The starting design is a nanobody (VHH) that sits against the addiction module toxin RelE from Bacteroidota, with CDR1 lying between the target's N-terminal strand and its helices, and CDR2 resting on the helices. All structures and binding outcomes described here come from computation, and none has been measured in the lab.

Target sequence: MSYSLRTIPSFDRDAKRLAKRYRSLRDDLSRLARELQQDPLQGTDLGGGIRKIRLSIASKQSGKRSGARVIVHVELLAQPDGGTVCFLALYDKSDRSTISDNAIRQLLIEAGII

Starting nanobody: QLQLVETGGGLVKPGGSLRLSCVVSGFPILLLMMAWVRQAPGKELEWVSSIDKVDGDTYYEDSVKGRFTISTDNAKNTLYLQMSSLKPEDTAVYYCARVGGIDPRGPFDHWGQGTQVTVSS

The two are predicted to dock like this:
């Protein structure tokens, strides 16, 4: 059983921006996506189906907070399909230490989840 | 579940152009390496072109380089092959496929049902 994955325009813009900065980002994101397709309940549970997941960026060096964060929404289905993972946001820890509840709410609206 | 559906095939005269589309569902195309693969009548499958994750690198088989352009529209989760300067030897069923590993030339682990392109006077 595997999960359907999708993104929203805000995530796509985040991914394109970070891919210009870090040459490994495409591979790093692809690896995470394949993991989430098999096991979507990773990272920190923020409630309401929202998860914050650490993304290690192989081409980035950092002394304390390496990598980035991916915010996803997971919808679990009772049917044999398993559910859906929607990628909401991607940010570099060097640019932003956290993401606000209001920002997440706006991403959920963009995704059509709320 | 990953599904691939090709459209845009048809009959075209030599020197003409066509654009093939492949709608992808179940996985964001931004995070996939996707390919076009073709099979001419009586021939084996031939890799044509690939495009990598996050609107990344493009790869082309030598005989189509400069004539075909692979691209994506992430908002529509759709892969394209713009074909121009078409020749009779481009006649084939064209398949949309996901590249299963790191090699853009294959192997391929998911396939569409294909769309027929015929280049004929």
């Amino acid at each position: 059983m595997s999960y359907s994955l999708r993104t929203i325009p805000s995530f796509d813009r985040d991914a394109k921006r970070l891919a210009k900065r870090y040459r490994s980002l495409r591979d790093d994101l692809s690896r995470l996506a394949r993991e989430l397709q098999q096991d979507p309940l990773q990272g920190t549970d923020l409630g309401g189906g929202i998860r914050k997941i650490r993304l290690s960026i192989a081409s980035k060096q950092s002394g304390k907070r390496s990598g980035a964060r991916v915010i996803v929404h997971v919808e679990l289905l009772a049917q044999p399909d398993g559910g859906t993972v929607c990628f909401l946001a991607l940010y570099d820890k060097s640019d932003r230490s956290t993401i606000s509840d209001n920002a997440i709410r706006q991403l959920l609206i963009e995704a059509g989840i709320i | 579940q990953l599904q691939l559906v090709e459209t845009g095939g048809g009959l075209v005269k030599p020197g003409g152009s066509l654009r093939l589309s492949c709608v992808v569902s179940g996985f964001p195309i931004l995070l996939l390496m996707m390919a076009w693969v073709r099979q001419a009548p009586g021939k084996e499958l031939e890799w044509v072109s690939s495009i990598d994750k996050v609107d990344g690198d493009t790869y082309y088989e030598d005989s189509v380089k400069g004539r075909f352009t692979i691209s994506t529209d992430n908002a529509k989760n759709t892969l394209y092959l713009q074909m121009s300067s078409l020749k009779p030897e481009d006649t084939a069923v064209y398949y949309c496929a996901r590249v299963g590993g790191i090699d853009p030339r294959g192997p391929f682990d998911h396939w569409g049902q294909g769309t027929q392109v015929t280049v004929s006077s």

Residues are numbered sequentially along each chain, not by an antibody scheme. In CDR1, binder G26 makes a backbone hydrogen bond with target L5, and binder F27, P28, L30 and L31 cover a largely nonpolar surface that includes target L5, T7, F11, L29 and A33. In CDR2, binder V54 lies against target K16, A19 and R26, while binder K53 and D55 form salt bridges with target D27 and K16, respectively. In CDR3, binder R98 sits near another positive charge, target R34. Each mutant is made from the current lead and compared with it, beginning with this design.

L30A shortens the CDR1 leucine that rests against target F11 and D12. The result is a predicted loss, and the mutant has no reliable modelled pose. Alanine probably cannot reach far enough to cover the F11 ring as leucine does.

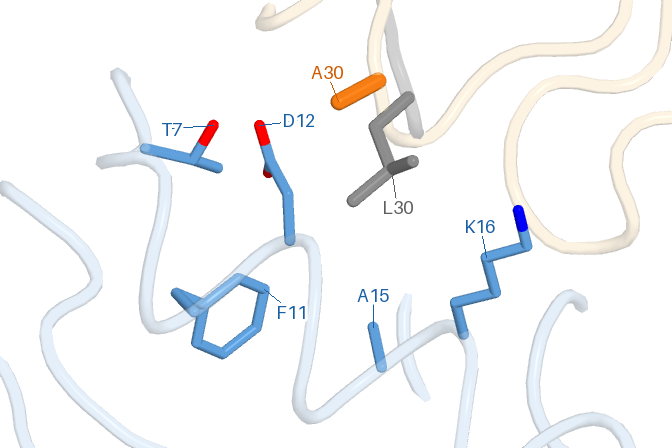
L30A near target F11 and D12, with the old side chain in gray, the new one in orange and target residues in blue. These views use one predicted model apiece and draw its polar contacts as dashes; the text goes by what most predictions agree on, which may be fewer bonds.

G26L adds a branched side chain to the CDR1 glycine whose backbone pairs with that of target L5. Predicted binding is weaker. The mutant cannot be placed on the target with confidence, so there are no contacts to show what disfavors leucine here.

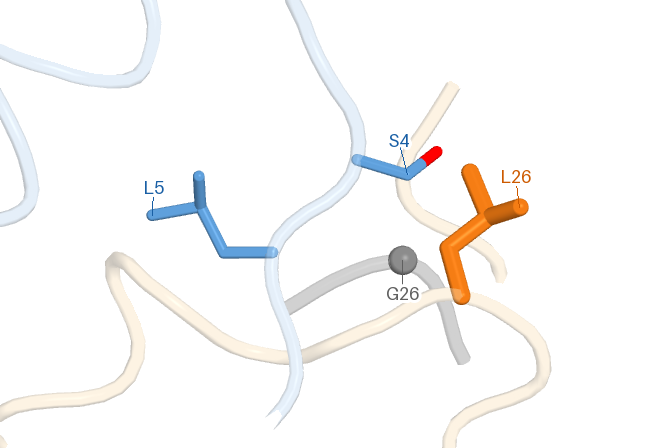
G26L laid onto the earlier design's pose, beside target S4 and L5.

G56D puts an acid in CDR2, at a glycine that only grazes target R26. This substitution is computed to be unfavorable, and the binding geometry becomes uncertain. Although aspartate could in principle pair with arginine, the turn may depend on backbone angles that glycine adopts more easily.

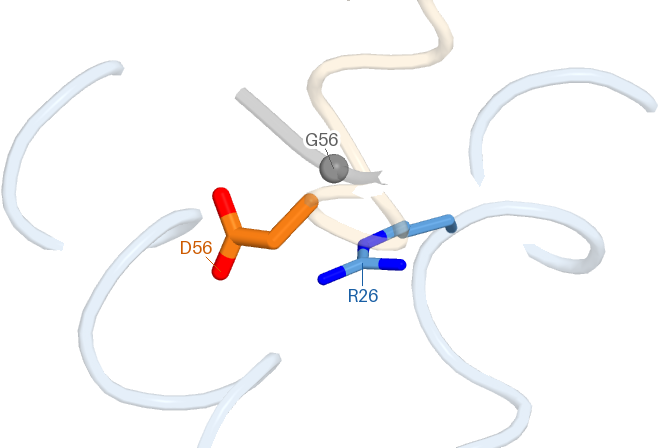
G56D laid onto the earlier design's pose, with target R26.

L30I swaps the binder leucine on target F11 and D12 for its isomer. It gives a predicted loss, with no well-defined complex. Isoleucine is just as large and nonpolar but branches closer to the backbone, which suggests that this site is sensitive to shape as well as size.

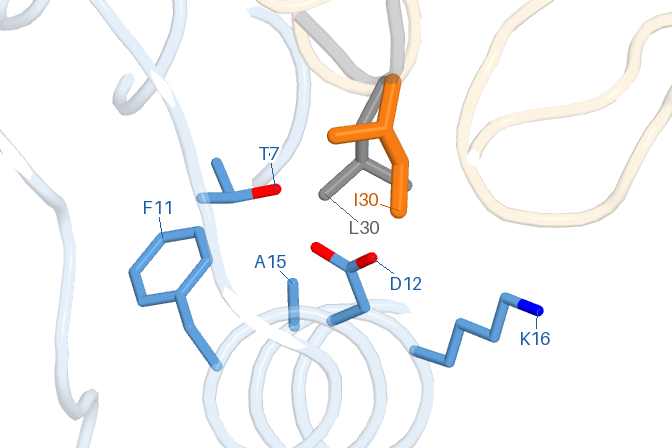
L30I among target T7, F11, D12, A15 and K16.

F27R replaces the CDR1 phenylalanine lying against target L5, A33 and Q37 with a long, positively charged side chain. Binding is predicted to be weaker, and no dependable pose emerges. A likely cost is trading a well-fitted ring for a charge on a mostly nonpolar patch.

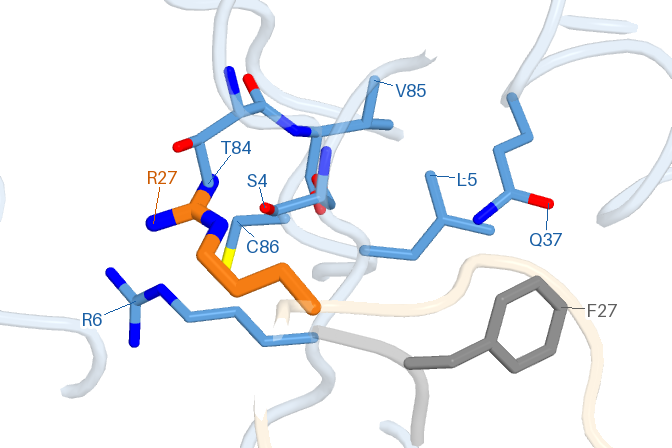
F27R laid onto the earlier design's pose, near target residues including L5, R6 and Q37.

D57T removes a negative charge from a CDR2 position that has no persistent contact with the target. The change is computed to be unfavorable and leaves the nanobody's placement unresolved. Direct contacts do not explain this, though an effect on the loop's own shape is possible.

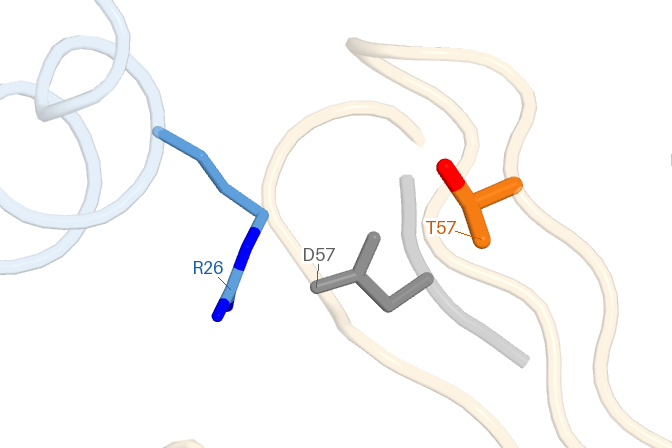
D57T shown with target R26.

F27W enlarges the binder ring that contacts target L5, A33 and Q37. A predicted loss follows, without a trustworthy pose. Tryptophan keeps the aromatic character, so its fused rings may simply fit poorly between the target's strand and helix.

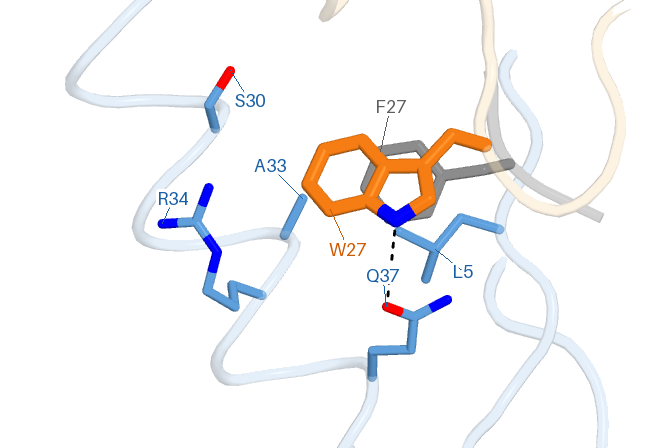
F27W beside target L5, S30, A33, R34 and Q37.

K53A trims the CDR2 lysine that leans on target R26 and forms a salt bridge with target D27. Predicted binding is stronger, and this mutant becomes the current lead. Binder A53 only brushes target K16, and the backbone hydrogen bond between binder G26 and target L5 is lost along with the salt bridge. These contacts do not account for the gain. One possibility is that holding a long, positive side chain beside target R26 costs more than the salt bridge returns.

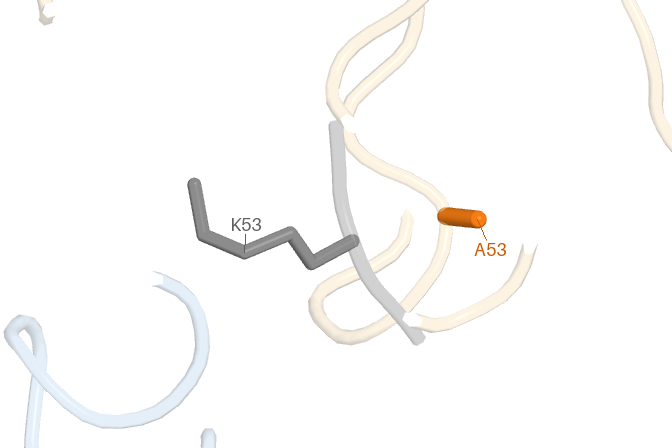
K53A with the old binder laid onto the new pose and no target residue close enough to be drawn.

L30P, made with A53 in place, puts proline where the binder's leucine meets target F11 and D12. The predicted loss is large, and the model settles on no clear pose. Proline has less reach, lacks a backbone NH and restricts the chain, so it probably distorts CDR1 as well as giving up the leucine's contacts.

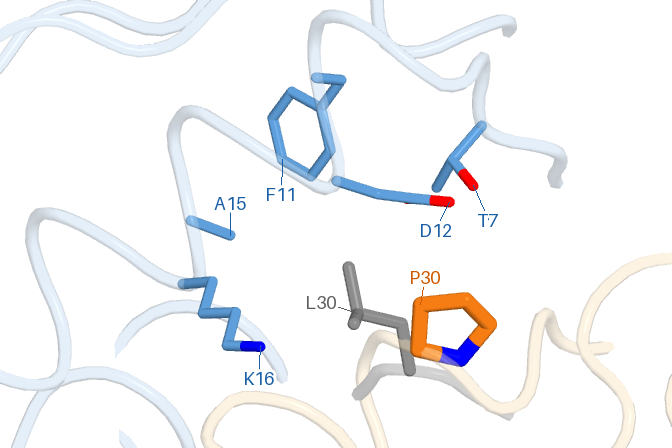
L30P with target T7, F11, D12, A15 and K16.

F27Y adds a hydroxyl to the binder ring, which in the current lead touches target L5, A33, R34 and Q37. It is computed to be unfavorable, and the pose is uncertain. Taken with arginine and tryptophan, this suggests a site with little tolerance for extra length or polarity.

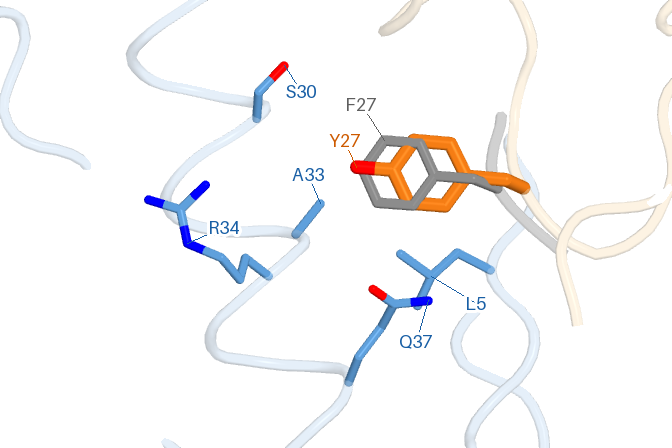
F27Y among target L5, S30, A33, R34 and Q37.

L31Y introduces a phenol ring at the CDR1 leucine that contacts target L29 and makes a backbone hydrogen bond to target S30. Predicted binding is much weaker, with no convincing placement on the target. Tyrosine may be too bulky for this nonpolar site, and its hydroxyl would be costly to bury without a partner.

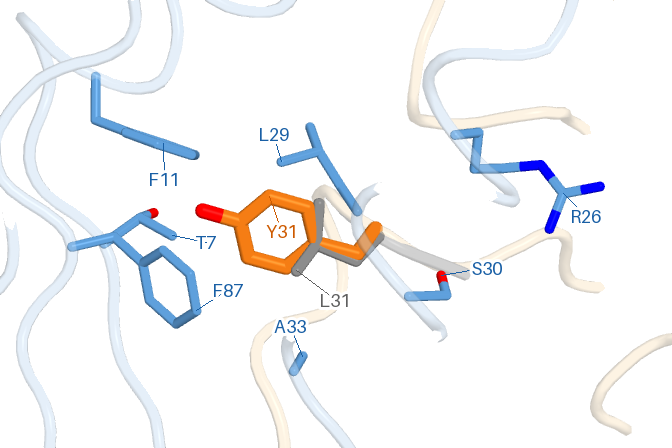
L31Y laid onto the earlier design's pose, near target residues including F11, L29, S30 and F87.

L32N places a polar amide at a CDR1 leucine that has only glancing contact with target R26. This brings a large predicted loss, and the complex is no longer modelled with confidence. So slight a contact hardly explains the effect. The leucine may instead support the nanobody's own loops.

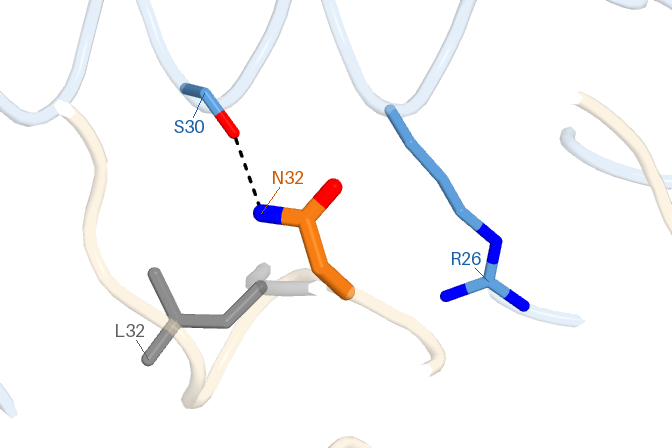
L32N beside target R26 and S30.

L31F puts a plain aromatic ring in place of the binder leucine next to target L29 and S30. The substitution is computed to be unfavorable. Binder F31 reaches target T7, F11, L29, A33 and F87, but the nanobody shifts. Binder F27 leaves target L5 and A33 for target S30 and R31, and a backbone hydrogen bond from binder G26 moves from target Q37 to R34. The larger side chain seems to gain its contacts by displacing the rest of CDR1, in keeping with a size limit that would also affect tyrosine.

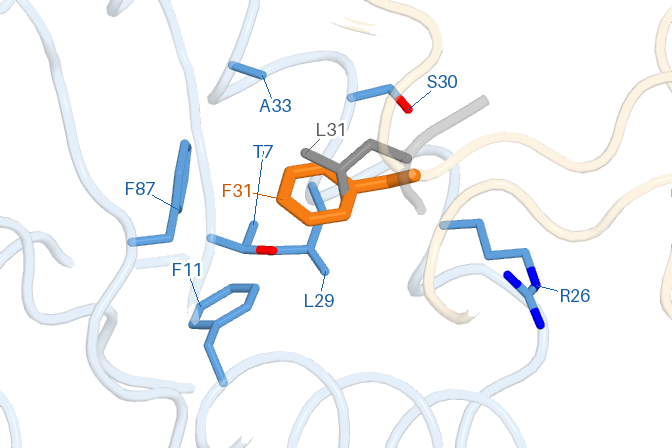
L31F among target residues including T7, F11, L29, A33 and F87.

I102N exchanges a CDR3 isoleucine, which just skims target D27, for a polar side chain of similar size. It yields a predicted gain and joins A53 in the current lead. Binder N102 hydrogen-bonds to target R26 and D27. An amide can both accept and donate hydrogen bonds, which probably suits these adjacent opposite charges better than a hydrocarbon does.

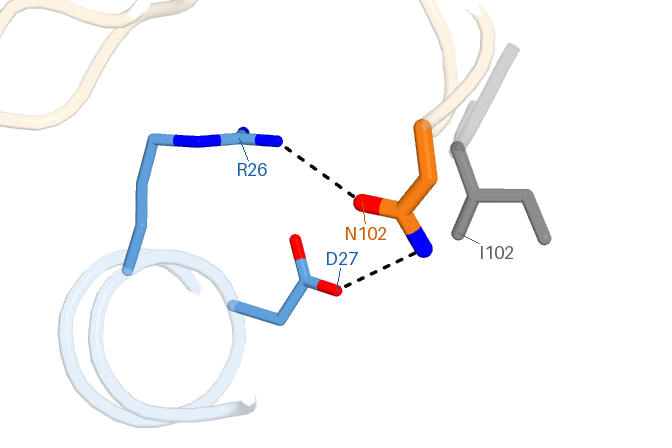
I102N next to target R26 and D27.

A53G removes the methyl group from a binder alanine that has no lasting target contact in the current lead. This is computed to be favorable, and G53 is carried forward with N102. The glycine makes light contact with target R26, while binder V54 loses its contact with target A19. The contacts offer no clear reason, but the progression from lysine to alanine to glycine suggests that CDR2 benefits from less bulk or more backbone freedom here.

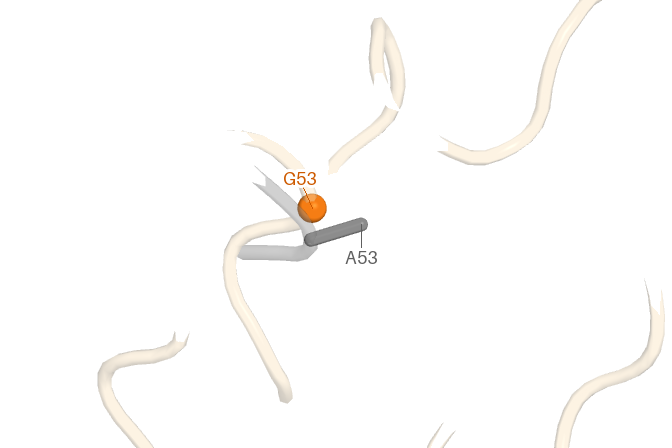
A53G, with no target residue close enough to be drawn.

D52E adds one methylene to the CDR2 aspartate that lies against target R26 and forms a salt bridge with it. Binding is predicted to be far weaker. Binder E52 keeps both interactions, but CDR1 readjusts: binder G26 trades its backbone hydrogen bond to target Q37 for one with L5, and binder F27 loses a contact with target S30. These changes do not readily explain so large a loss. The longer acid may hold its salt bridge only at the price of strain.

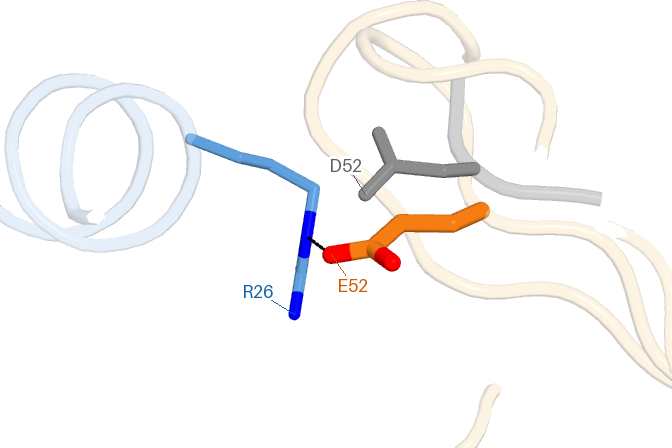
D52E shown with target R26.

G26Y places a large aromatic side chain on the binder glycine that currently makes a backbone hydrogen bond to target Q37. The outcome is a predicted gain, so Y26 enters the current lead. It keeps the Q37 bond and also pairs with the backbone of target L5. Binder Q1 gains a backbone hydrogen bond to target Q37, binder L31 settles against target S30, and binder V54 regains target A19. Tyrosine may help by seating the loop more closely, since its own hydrogen bonds involve the backbone. Leucine gives a predicted loss here in the starting design, so the difference could lie in the side chain or in the other substitutions now present.

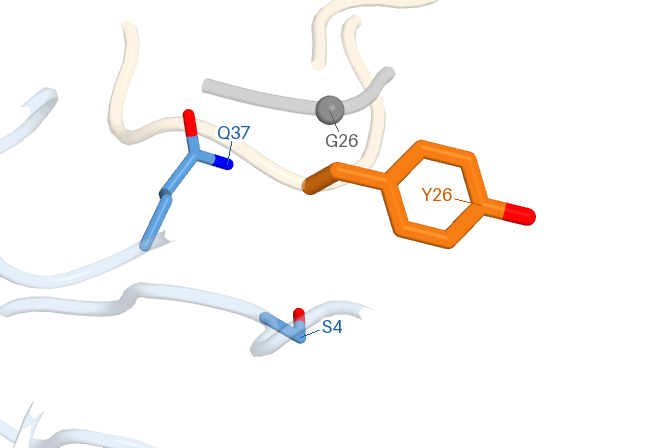
G26Y beside target S4 and Q37.

L32I moves the branch point of the binder leucine that lightly contacts target R26 and S30. Predicted binding is essentially unchanged, and the current lead keeps L32. Binder I32 makes the same faint contacts, although binder F27 loses touch with target Q37. Set beside asparagine, this suggests that nonpolar bulk matters more than exact shape at this position.

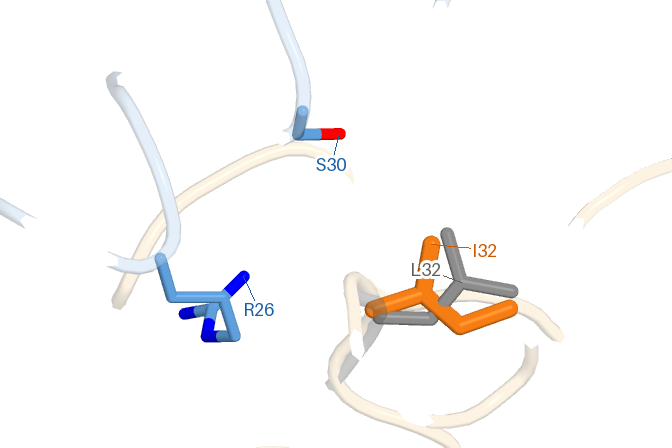
L32I next to target R26 and S30.

The highest-ranked design in the series carries G26Y, K53G and I102N relative to the start. Its predicted binding is far stronger than the starting design's, and its interface is modelled with confidence.

Final nanobody: QLQLVETGGGLVKPGGSLRLSCVVSYFPILLLMMAWVRQAPGKELEWVSSIDGVDGDTYYEDSVKGRFTISTDNAKNTLYLQMSSLKPEDTAVYYCARVGGNDPRGPFDHWGQGTQVTVSS

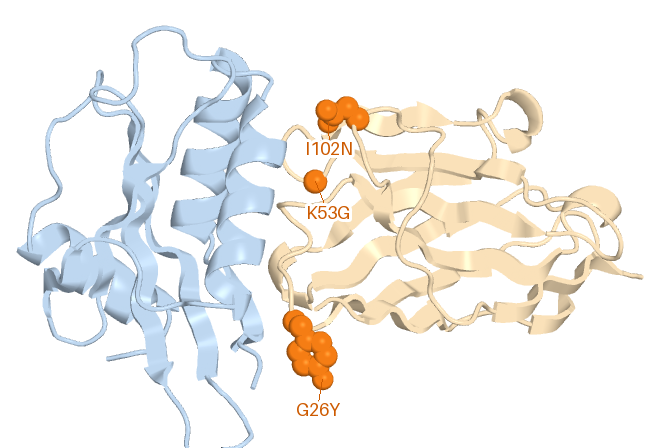
The whole final complex, with the target in pale blue, the binder in pale orange and side chains that differ from the start as orange spheres.

Against this face of RelE, the predictions favor a closely fitted, nonpolar CDR1. Binder F27 covers target L5, A33, R34 and Q37, binder L30 covers target F11 and D12, and binder L31 covers target L29 and S30. Every replacement tried at these positions is a predicted loss, even the conservative ones. Binder P28 adds contacts with target L5 and T7 but is not varied. Tyrosine is favored at binder position 26, with backbone hydrogen bonds to target L5 and Q37, and either leucine or isoleucine serves at binder position 32.

Around target R26 and D27, the predictions favor compact binder residues: aspartate at 52 for the salt bridge, asparagine at 102 for hydrogen bonds to both charges, and glycine at 53, beside a V54 that rests on target A15, A19 and R26. They also favor keeping binder G56 and D57, despite how little these touch the target. The choices they most strongly disfavor in the binder are proline at 30, tyrosine at 31, asparagine at 32 and the longer acid, glutamate, at 52.